# Varying a minibinder against an archaeal NUDIX hydrolase

The target was a NUDIX hydrolase from a Methanomicrobiales archaeon.

Target sequence: MIPGEVPMIPAARSRPVEYEARNILASGGYHASRFSGLCSPVNVVGFNTRDLLLVQVRRARKPPGSITEINARFRTDLDSLRKIGGPRYCRKELWLYNLQEGWRSFEVFPGGVMELPEPRTGGRWP

Starting binder: QHLWVVDHLVTLPSGRRRRIGMHFDPAKFTPAEIRRVRRNLRRAARLYGVDPERLRREAGLFDQ

Backbone model:
């Protein structure tokens, strides 16, 4: 059994990743909170009147590439997120941060994974 | 049926690269989930300047 390796992240850059994800959700109108210090597959939760978002936050030292690579590299993490029960409107997301590419976000389904074209924040990316 | 895998690397006019990526077992999706995936696929195609009909055909997810 070979677990997915998490590369070492420089301490100054890695500490704000979960905080940044929480702040992104908050700026998008969610009530958002971090889970810290526990072995939870969820690092940030965000909710509003319509959505409950369970967000797993990861930092990748090497830029992740294709969706097939994402599914393979993060299989254990994705499966742990899939196991969490929740109301029907609950959505599960993986947010990956890489220094070169920034954030990439994925919606996680029992049977799959799909990259989201915009961050949940409604990113004003051109 | 096979797993459906779509992976397109798109270069935007700005020179930035974006991906349209899906890795799905269609037998495990509800109709509501399929509609949501289709909506996000169309949105990605629009944002990245990719023909949404081509992506829909390649995905195979939504014309059954």
């Amino acid at each position: 059994m070979i677990p997915g390796e998490v590369p070492m992240i420089p301490a100054a850059r890695s500490r704000p990743v979960e905080y940044e994800a929480r702040n992104i959700l908050a700026s998008g109108g969610y009530h958002a909170s971090r889970f810290s210090g526990l072995c939870s597959p969820v690092n940030v939760v965000g909710f509003n009147t319509r959505d409950l978002l369970l967000v797993q936050v990861r930092r990748a030292r090497k830029p992740p590439g294709s969706i097939t690579e994402i599914n393979a590299r993060f299989r254990t993490d994705l499966d742990s997120l899939r196991k969490i029960g929740g109301p029907r409107y609950c959505r599960k997301e993986l947010w990956l941060y890489n220094l070169q590419e920034g954030w990439r976000s994925f919606e996680v389904f029992p049977g799959g994974v799909m990259e989201l074209p915009e961050p949940r924040t409604g990113g004003r990316w051109p | 049926q096979h797993l459906w895998v779509v992976d397109h690397l798109v270069t935007l006019p700005s020179g930035r690269r974006r991906r349209i990526g899906m890795h799905f077992d269609p037998a495990k999706f509800t109709p509501a989930e399929i509609r949501r995936v289709r909506r996000n696929l169309r949105r990605a195609a629009r944002l990245y300047g990719v023909d949404p009909e081509r992506l829909r055909r390649e995905a195979g997810l939504f014309d059954q």

Every structure and binding outcome here was predicted by computer, and none was measured.

## H23I

The binder's His23, on its second strand, lay against the target's Ile67, Thr68 and Asn71 and made a backbone hydrogen bond with target Val113. Its replacement with isoleucine was predicted to strengthen binding, and this variant became the parent.

Ile23 kept these contacts except Thr68, while binder Asn40 gained a hydrogen bond to the backbone of target Glu115. A nonpolar side chain probably suited the neighbouring Ile67 better than a polar ring did.

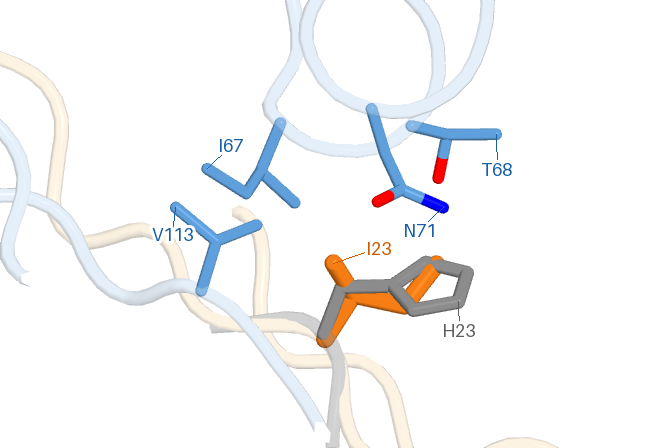
H23I beside target Ile67, Thr68, Asn71 and Val113, with the old side chain gray, the new one orange and target residues blue. Dashes in these pictures mark polar contacts in a single prediction; some don't hold up in repeat predictions, and the text doesn't count them.

## K28R

Lys28, in a binder loop, rested on target Gly111. With arginine there, the variant ranked about level with the parent and was not kept.

Arg28 also reached target Pro110 and hydrogen-bonded to its backbone. An exposed bond of this kind competes with water, which may explain the lack of gain.

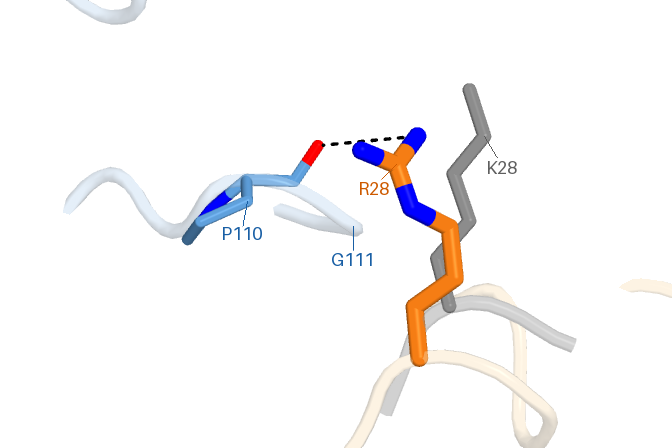
K28R beside target Pro110 and Gly111.

## R16S, G21D, E33D and A44D

On the binder's second strand, Arg16 had no lasting contact and Gly21 paired backbones with target Glu115. On its helix, Glu33 touched target Phe109 and Ala44 touched target Pro117. The variant ranked far lower and was dropped.

No reliable bound arrangement emerged. Aspartates near an acidic Glu115 and a nonpolar Pro117 were plausible liabilities, but neither was tested alone.

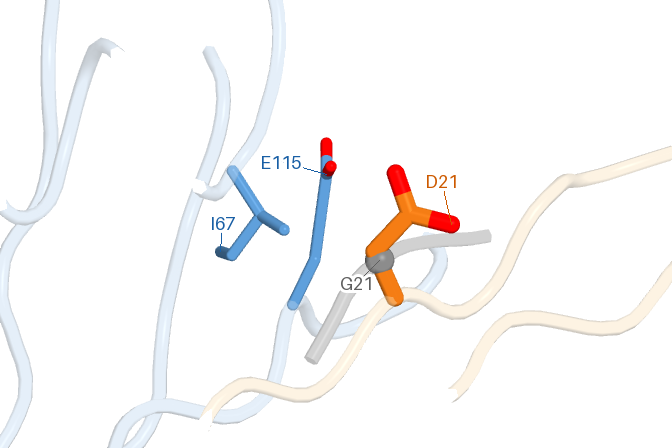
G21D with target Ile67 and Glu115.

## M22L, F24L, K28R and F29M

The binder's Met22 contacted target Met114, and its Phe24, Lys28 and Phe29 together covered target Phe109, Gly111 and Gly112. The modelled interface improved, making this variant the parent.

The new side chains kept the same partners. Arg28 added its bond to the target's Pro110 backbone, while binder Asn40 lost its bond to target Glu115. Since K28R alone had been neutral, a better fit among the nonpolar replacements seemed likely, though none could be singled out.

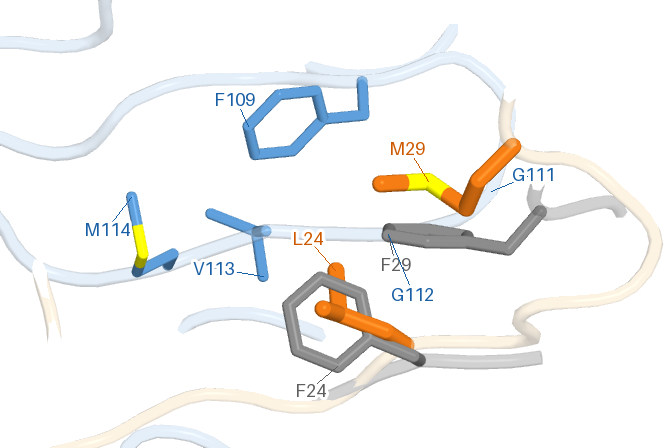
F24L and F29M near target Phe109, Gly111, Gly112 and Met114.

## V37I, N40I, R43D and Y48K

Along the binder's helix, Val37 touched target Phe109 and Met114, Asn40 touched Met114, and Arg43 and Tyr48 leaned on target Pro117, with Tyr48 also bonding to its backbone. These replacements were predicted to weaken binding, so the parent stayed.

Both isoleucines held their contacts, and Ile40 also reached Pro117. However, Asp43 disengaged, Lys48 kept only the hydrogen bond, and binder Glu33 and Arg36 lost packing contacts. Thinner coverage of the proline ring may have contributed.

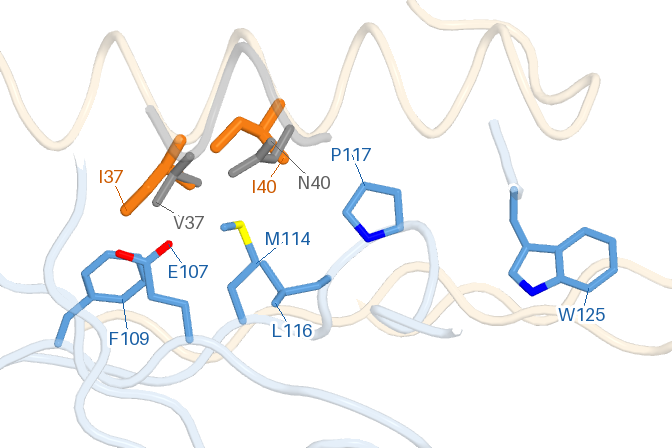
N40I and V37I near target Phe109, Met114 and Pro117.

## D7S, L24Q, R36W and N40R

Binder Asp7, on the first strand, touched target Ser66. The binder's Leu24 lay on target Phe109 and Gly112, its Arg36 formed a salt bridge with target Glu107, and its Asn40 met target Met114. The modelled interface deteriorated sharply, and the variant was discarded.

Ser7 lost contact, Gln24 only grazed the target, and binder Arg28 let go. Trp36 settled on Phe109. Arg40 took over the salt bridge but left Met114 and approached the target's Arg91 and Arg120, so repulsion probably compounded the lost packing.

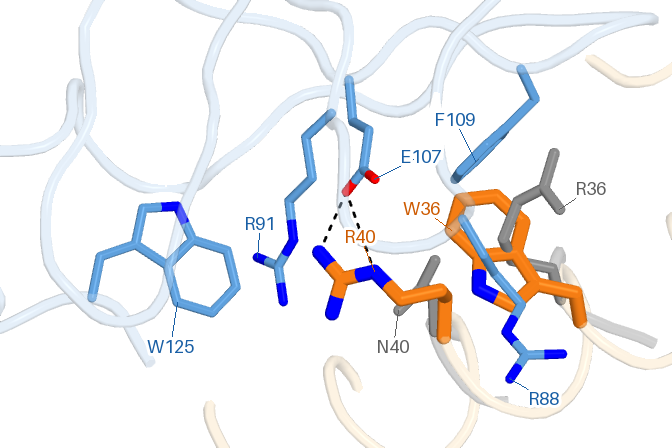
N40R and R36W near target Arg91, Glu107 and Phe109, with the old binder overlaid on the new pose.

## L24Y and N40W

Binder Leu24 contacted target Phe109 and Gly112, and binder Asn40 contacted target Met114. With aromatic replacements at both sites, the variant ranked higher and became the parent.

Tyr24 merely brushed the target, whereas Trp40 spread across the target's Met114, Leu116 and Pro117 and hydrogen-bonded to its Glu107. Tryptophan's broad ring and NH group suited such a mixed surface, making it the likelier contributor, although it was not added alone.

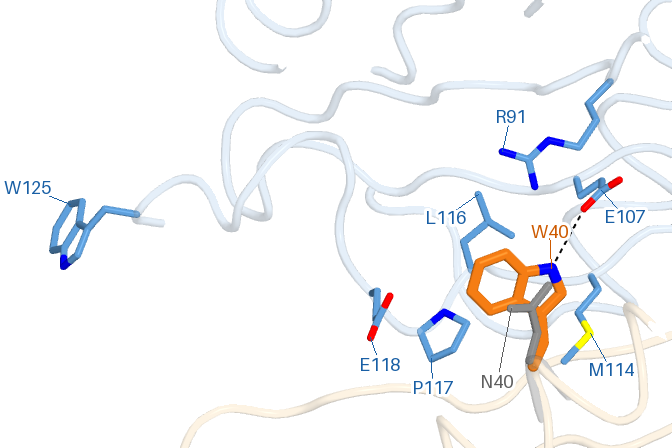
N40W among target Glu107, Met114, Leu116 and Pro117.

## I23L

Binder Ile23 sat against target Ile67 and Asn71, its backbone bonded to target Val113. Leucine left predicted binding essentially unchanged and was not adopted.

Leu23 preserved those contacts and added target Thr68. The site apparently cared little where the nonpolar side chain branched.

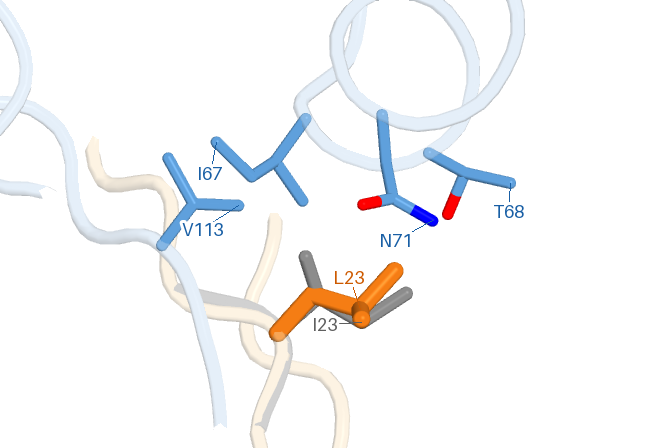
I23L beside target Ile67, Thr68, Asn71 and Val113.

## R19D, Y24Q, M29Q and A44V

The binder's Arg19 touched target Gly65, close to the like-charged target Arg104, and its Tyr24 skimmed target Gly111 and Gly112. Binder Met29 lay on target Phe109 and Gly111, and binder Ala44 on target Pro117. This combination ranked lower and was set aside.

Asp19 gained a backbone hydrogen bond with Arg104, Val44 stayed on Pro117, and Gln24 remained marginal. Gln29 lost contact, and binder Val37 left target Phe109 and Met114. The lost nonpolar packing probably outweighed the new polar contacts.

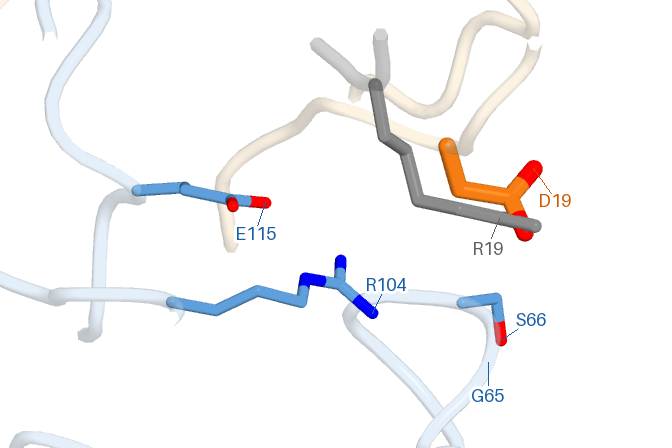
R19D near target Gly65, Ser66, Arg104 and Glu115.

## M29Y

Met29 anchored the binder's loop against target Phe109 and Gly111. Tyrosine was predicted to weaken binding greatly, and methionine stayed.

Tyr29 found no stable partner, and binder Trp40 lost its bond to target Glu107. Phenylalanine had made contact here in earlier parents, so the added hydroxyl or the changed neighbours were likelier problems than the ring itself.

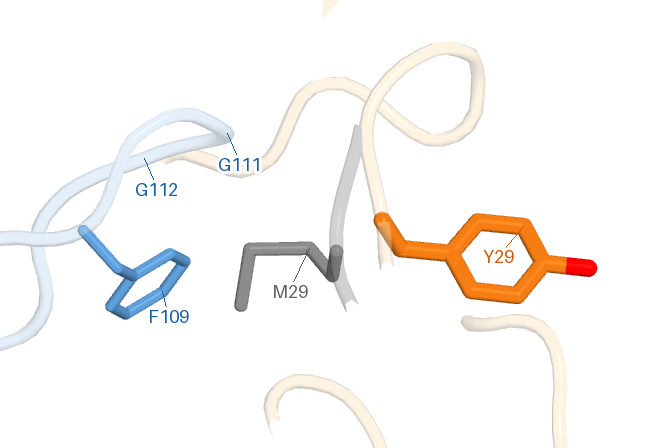
M29Y with target Phe109, Gly111 and Gly112.

## I23M

The binder's Ile23 contacted target Ile67 and Asn71 and paired with target Val113. Methionine ranked much the same, so the parent was retained.

Met23 reproduced those contacts, again suggesting that several nonpolar shapes fitted. The bond from binder Trp40 to target Glu107 disappeared at no evident cost.

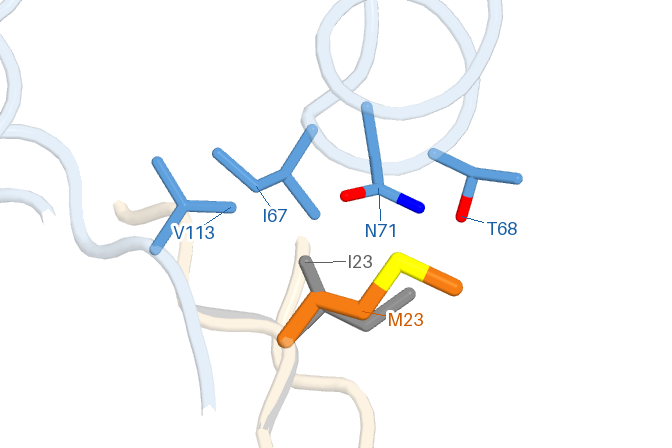
I23M beside target Ile67, Thr68, Asn71 and Val113.

## G21P and Y48L

Binder Gly21 paired with the backbone of target Glu115, while binder Tyr48 rested on and bonded to target Pro117. The variant fell far below the parent in rank and was rejected.

It could not be placed on the target with confidence. Proline lacks a backbone NH and may have disrupted strand pairing, while leucine could not supply tyrosine's hydrogen bond. Either or both could have been responsible.

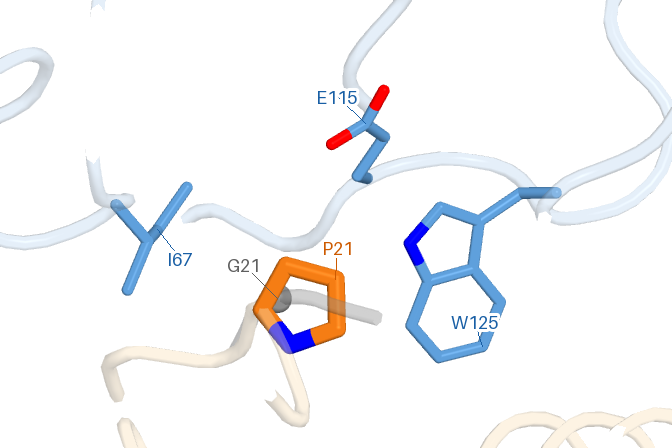
G21P with target Ile67, Glu115 and Trp125.

## I23K, L41K, L47S and Y48A

Binder Ile23 touched target Ile67 and Asn71. On the binder's helix, Leu41 met target Met114, and Leu47 and Tyr48 met target Pro117. The modelled interface deteriorated severely, and none of these replacements was kept.

Lys23 retained its contacts, but Lys41 and Ala48 had none, and Ser47 shifted to target Trp125 and Pro126. Stripping nonpolar side chains from the helix probably loosened its seating.

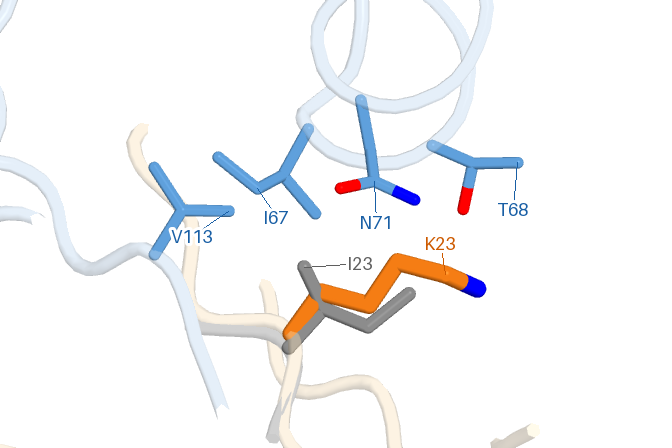
I23K beside target Ile67, Thr68, Asn71 and Val113.

## R36I and L41A

Binder Arg36 formed a salt bridge with target Glu107 while lying against the positively charged target Arg91, and binder Leu41 touched target Met114. The pair of replacements made no clear difference to predicted binding and was not carried forward.

Ile36 contacted target Phe109, and Ala41 lost contact. New packing and relief from repulsion may have offset the losses, so neither the salt bridge nor Leu41 looked essential.

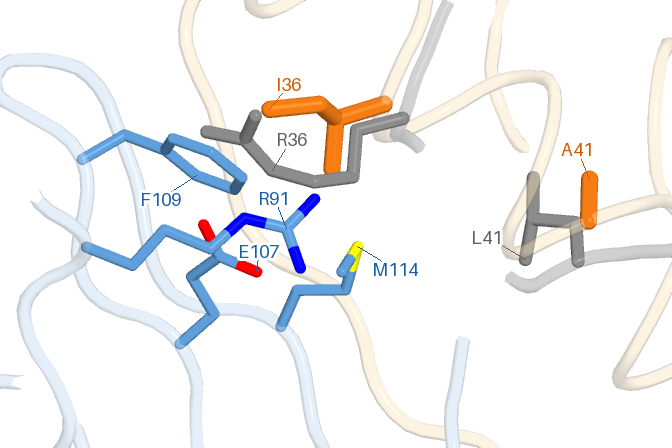
R36I and L41A near target Arg91, Glu107, Phe109 and Met114.

## M29P

The binder's Met29 rested on target Phe109 and Gly111. With proline in its place, the variant ranked much lower and was abandoned.

The binder adopted a different pose, with Pro29 off the target. Proline's short, rigid ring probably removed the packing and may also have reshaped the loop.

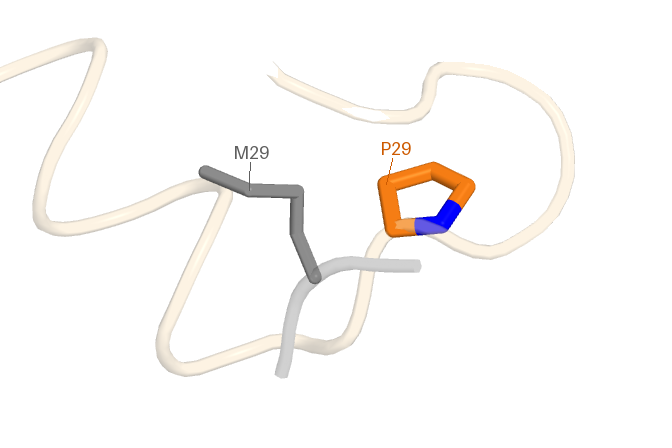
M29P, with the old binder overlaid on the new pose and no target residue near enough to draw.

## G21K

Binder Gly21 was held to target Glu115 through its backbone. Lysine left the ranking about where it was, and the parent stood.

Lys21 preserved the pairing, touched target Ile67 and bonded to the backbone of target Gly65, but lay near target Arg104. Binder Trp40 and Tyr48 lost their hydrogen bonds to the target. There was evidently room for a side chain, with gains and losses perhaps cancelling.

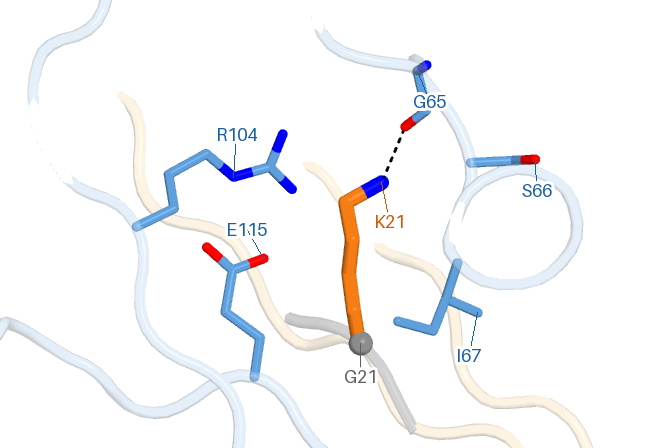
G21K near target Gly65, Ile67, Arg104 and Glu115.

## L22F

Leu22, on the binder's second strand, lay against target Met114. The modelled interface deteriorated with phenylalanine, so leucine remained.

Phe22 reached target Phe109 and Val113 as well, yet binder Arg36 and Trp40 each lost an interaction with target Glu107. The bulky ring may have nudged the helix aside, though other variants had lost Trp40's bond harmlessly.

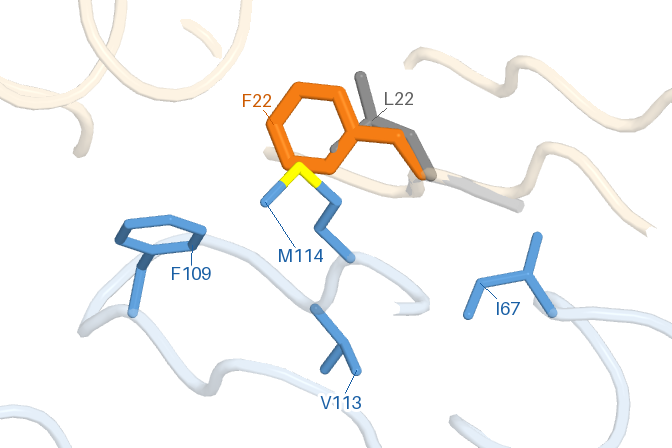
L22F among target Phe109, Val113 and Met114.

## V6Y and Y48M

Binder Val6, on the first strand, grazed target Ile67, and binder Tyr48 both covered and bonded to target Pro117. A large weakening of binding was predicted, and the variant was dropped.

Tyr6 remained peripheral, while Met48 lost contact and binder Val37 came away from target Phe109 and Met114. This pointed to Tyr48 as a support for the helix, although V6Y could not be excluded.

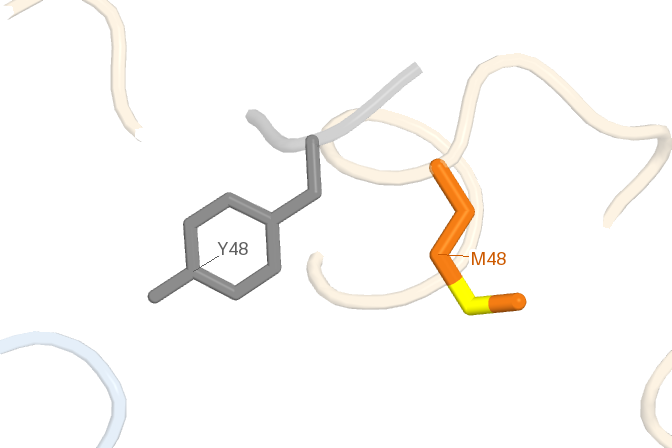
Y48M, with the old binder overlaid on the new pose and no target residue within drawing range.

## W40H

The binder's Trp40 spanned target Met114, Leu116 and Pro117 and bonded to target Glu107. Histidine ranked on a par with it and was not taken up.

His40 touched only target Met114 and Trp125. The contacts did not explain why so little changed, but a smaller aromatic ring appeared to suffice.

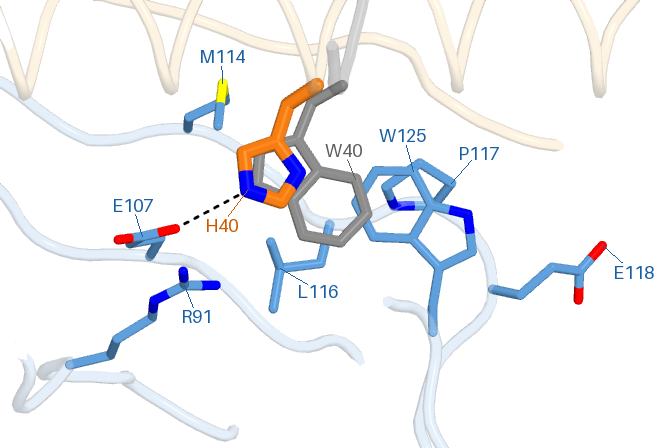
W40H near target Glu107, Met114, Leu116, Pro117 and Trp125.

## What the predictions favored

The best design carried M22L, H23I, F24Y, K28R, F29M and N40W. It ranked far higher than the starting binder, and its interface was predicted with confidence.

Final binder: QHLWVVDHLVTLPSGRRRRIGLIYDPARMTPAEIRRVRRWLRRAARLYGVDPERLRREAGLFDQ

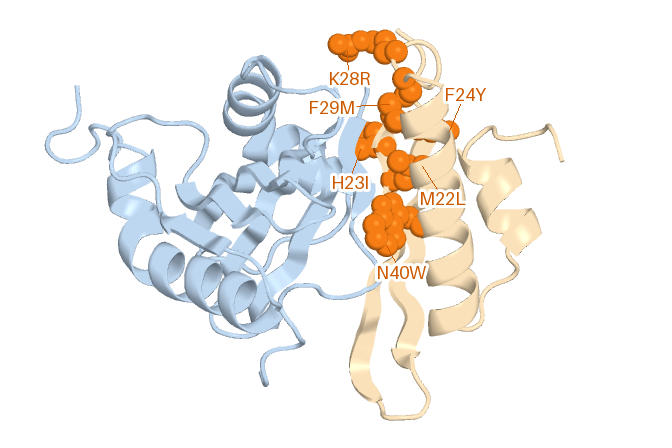
The final complex, with the target pale blue, the binder pale orange and side chains that differ from the start as orange spheres.

The predictions favored a binder whose backbone, at positions 21, 23 and 25, paired with target Glu115, Val113 and Gly111. Binder position 23 preferred isoleucine, leucine or methionine beside target Ile67. Position 22 suited leucine over phenylalanine against target Met114, and position 29 did well with methionine against target Phe109.

On the binder's helix, the favored pattern was Val37 on target Phe109 and Met114, tryptophan or histidine at position 40, and Ala44, Leu47 and Tyr48 around target Pro117. Every variant lacking Tyr48 ranked lower, though each carried other replacements too. Individual side-chain hydrogen bonds and salt bridges generally seemed to matter less than this packing.

The clearest things to avoid in the binder were tyrosine or proline at position 29 and phenylalanine at 22. On evidence from combined replacements only, the predictions also disfavored proline or aspartate at 21, arginine at 40, and charged or small polar side chains in place of the helix residues covering target Pro117.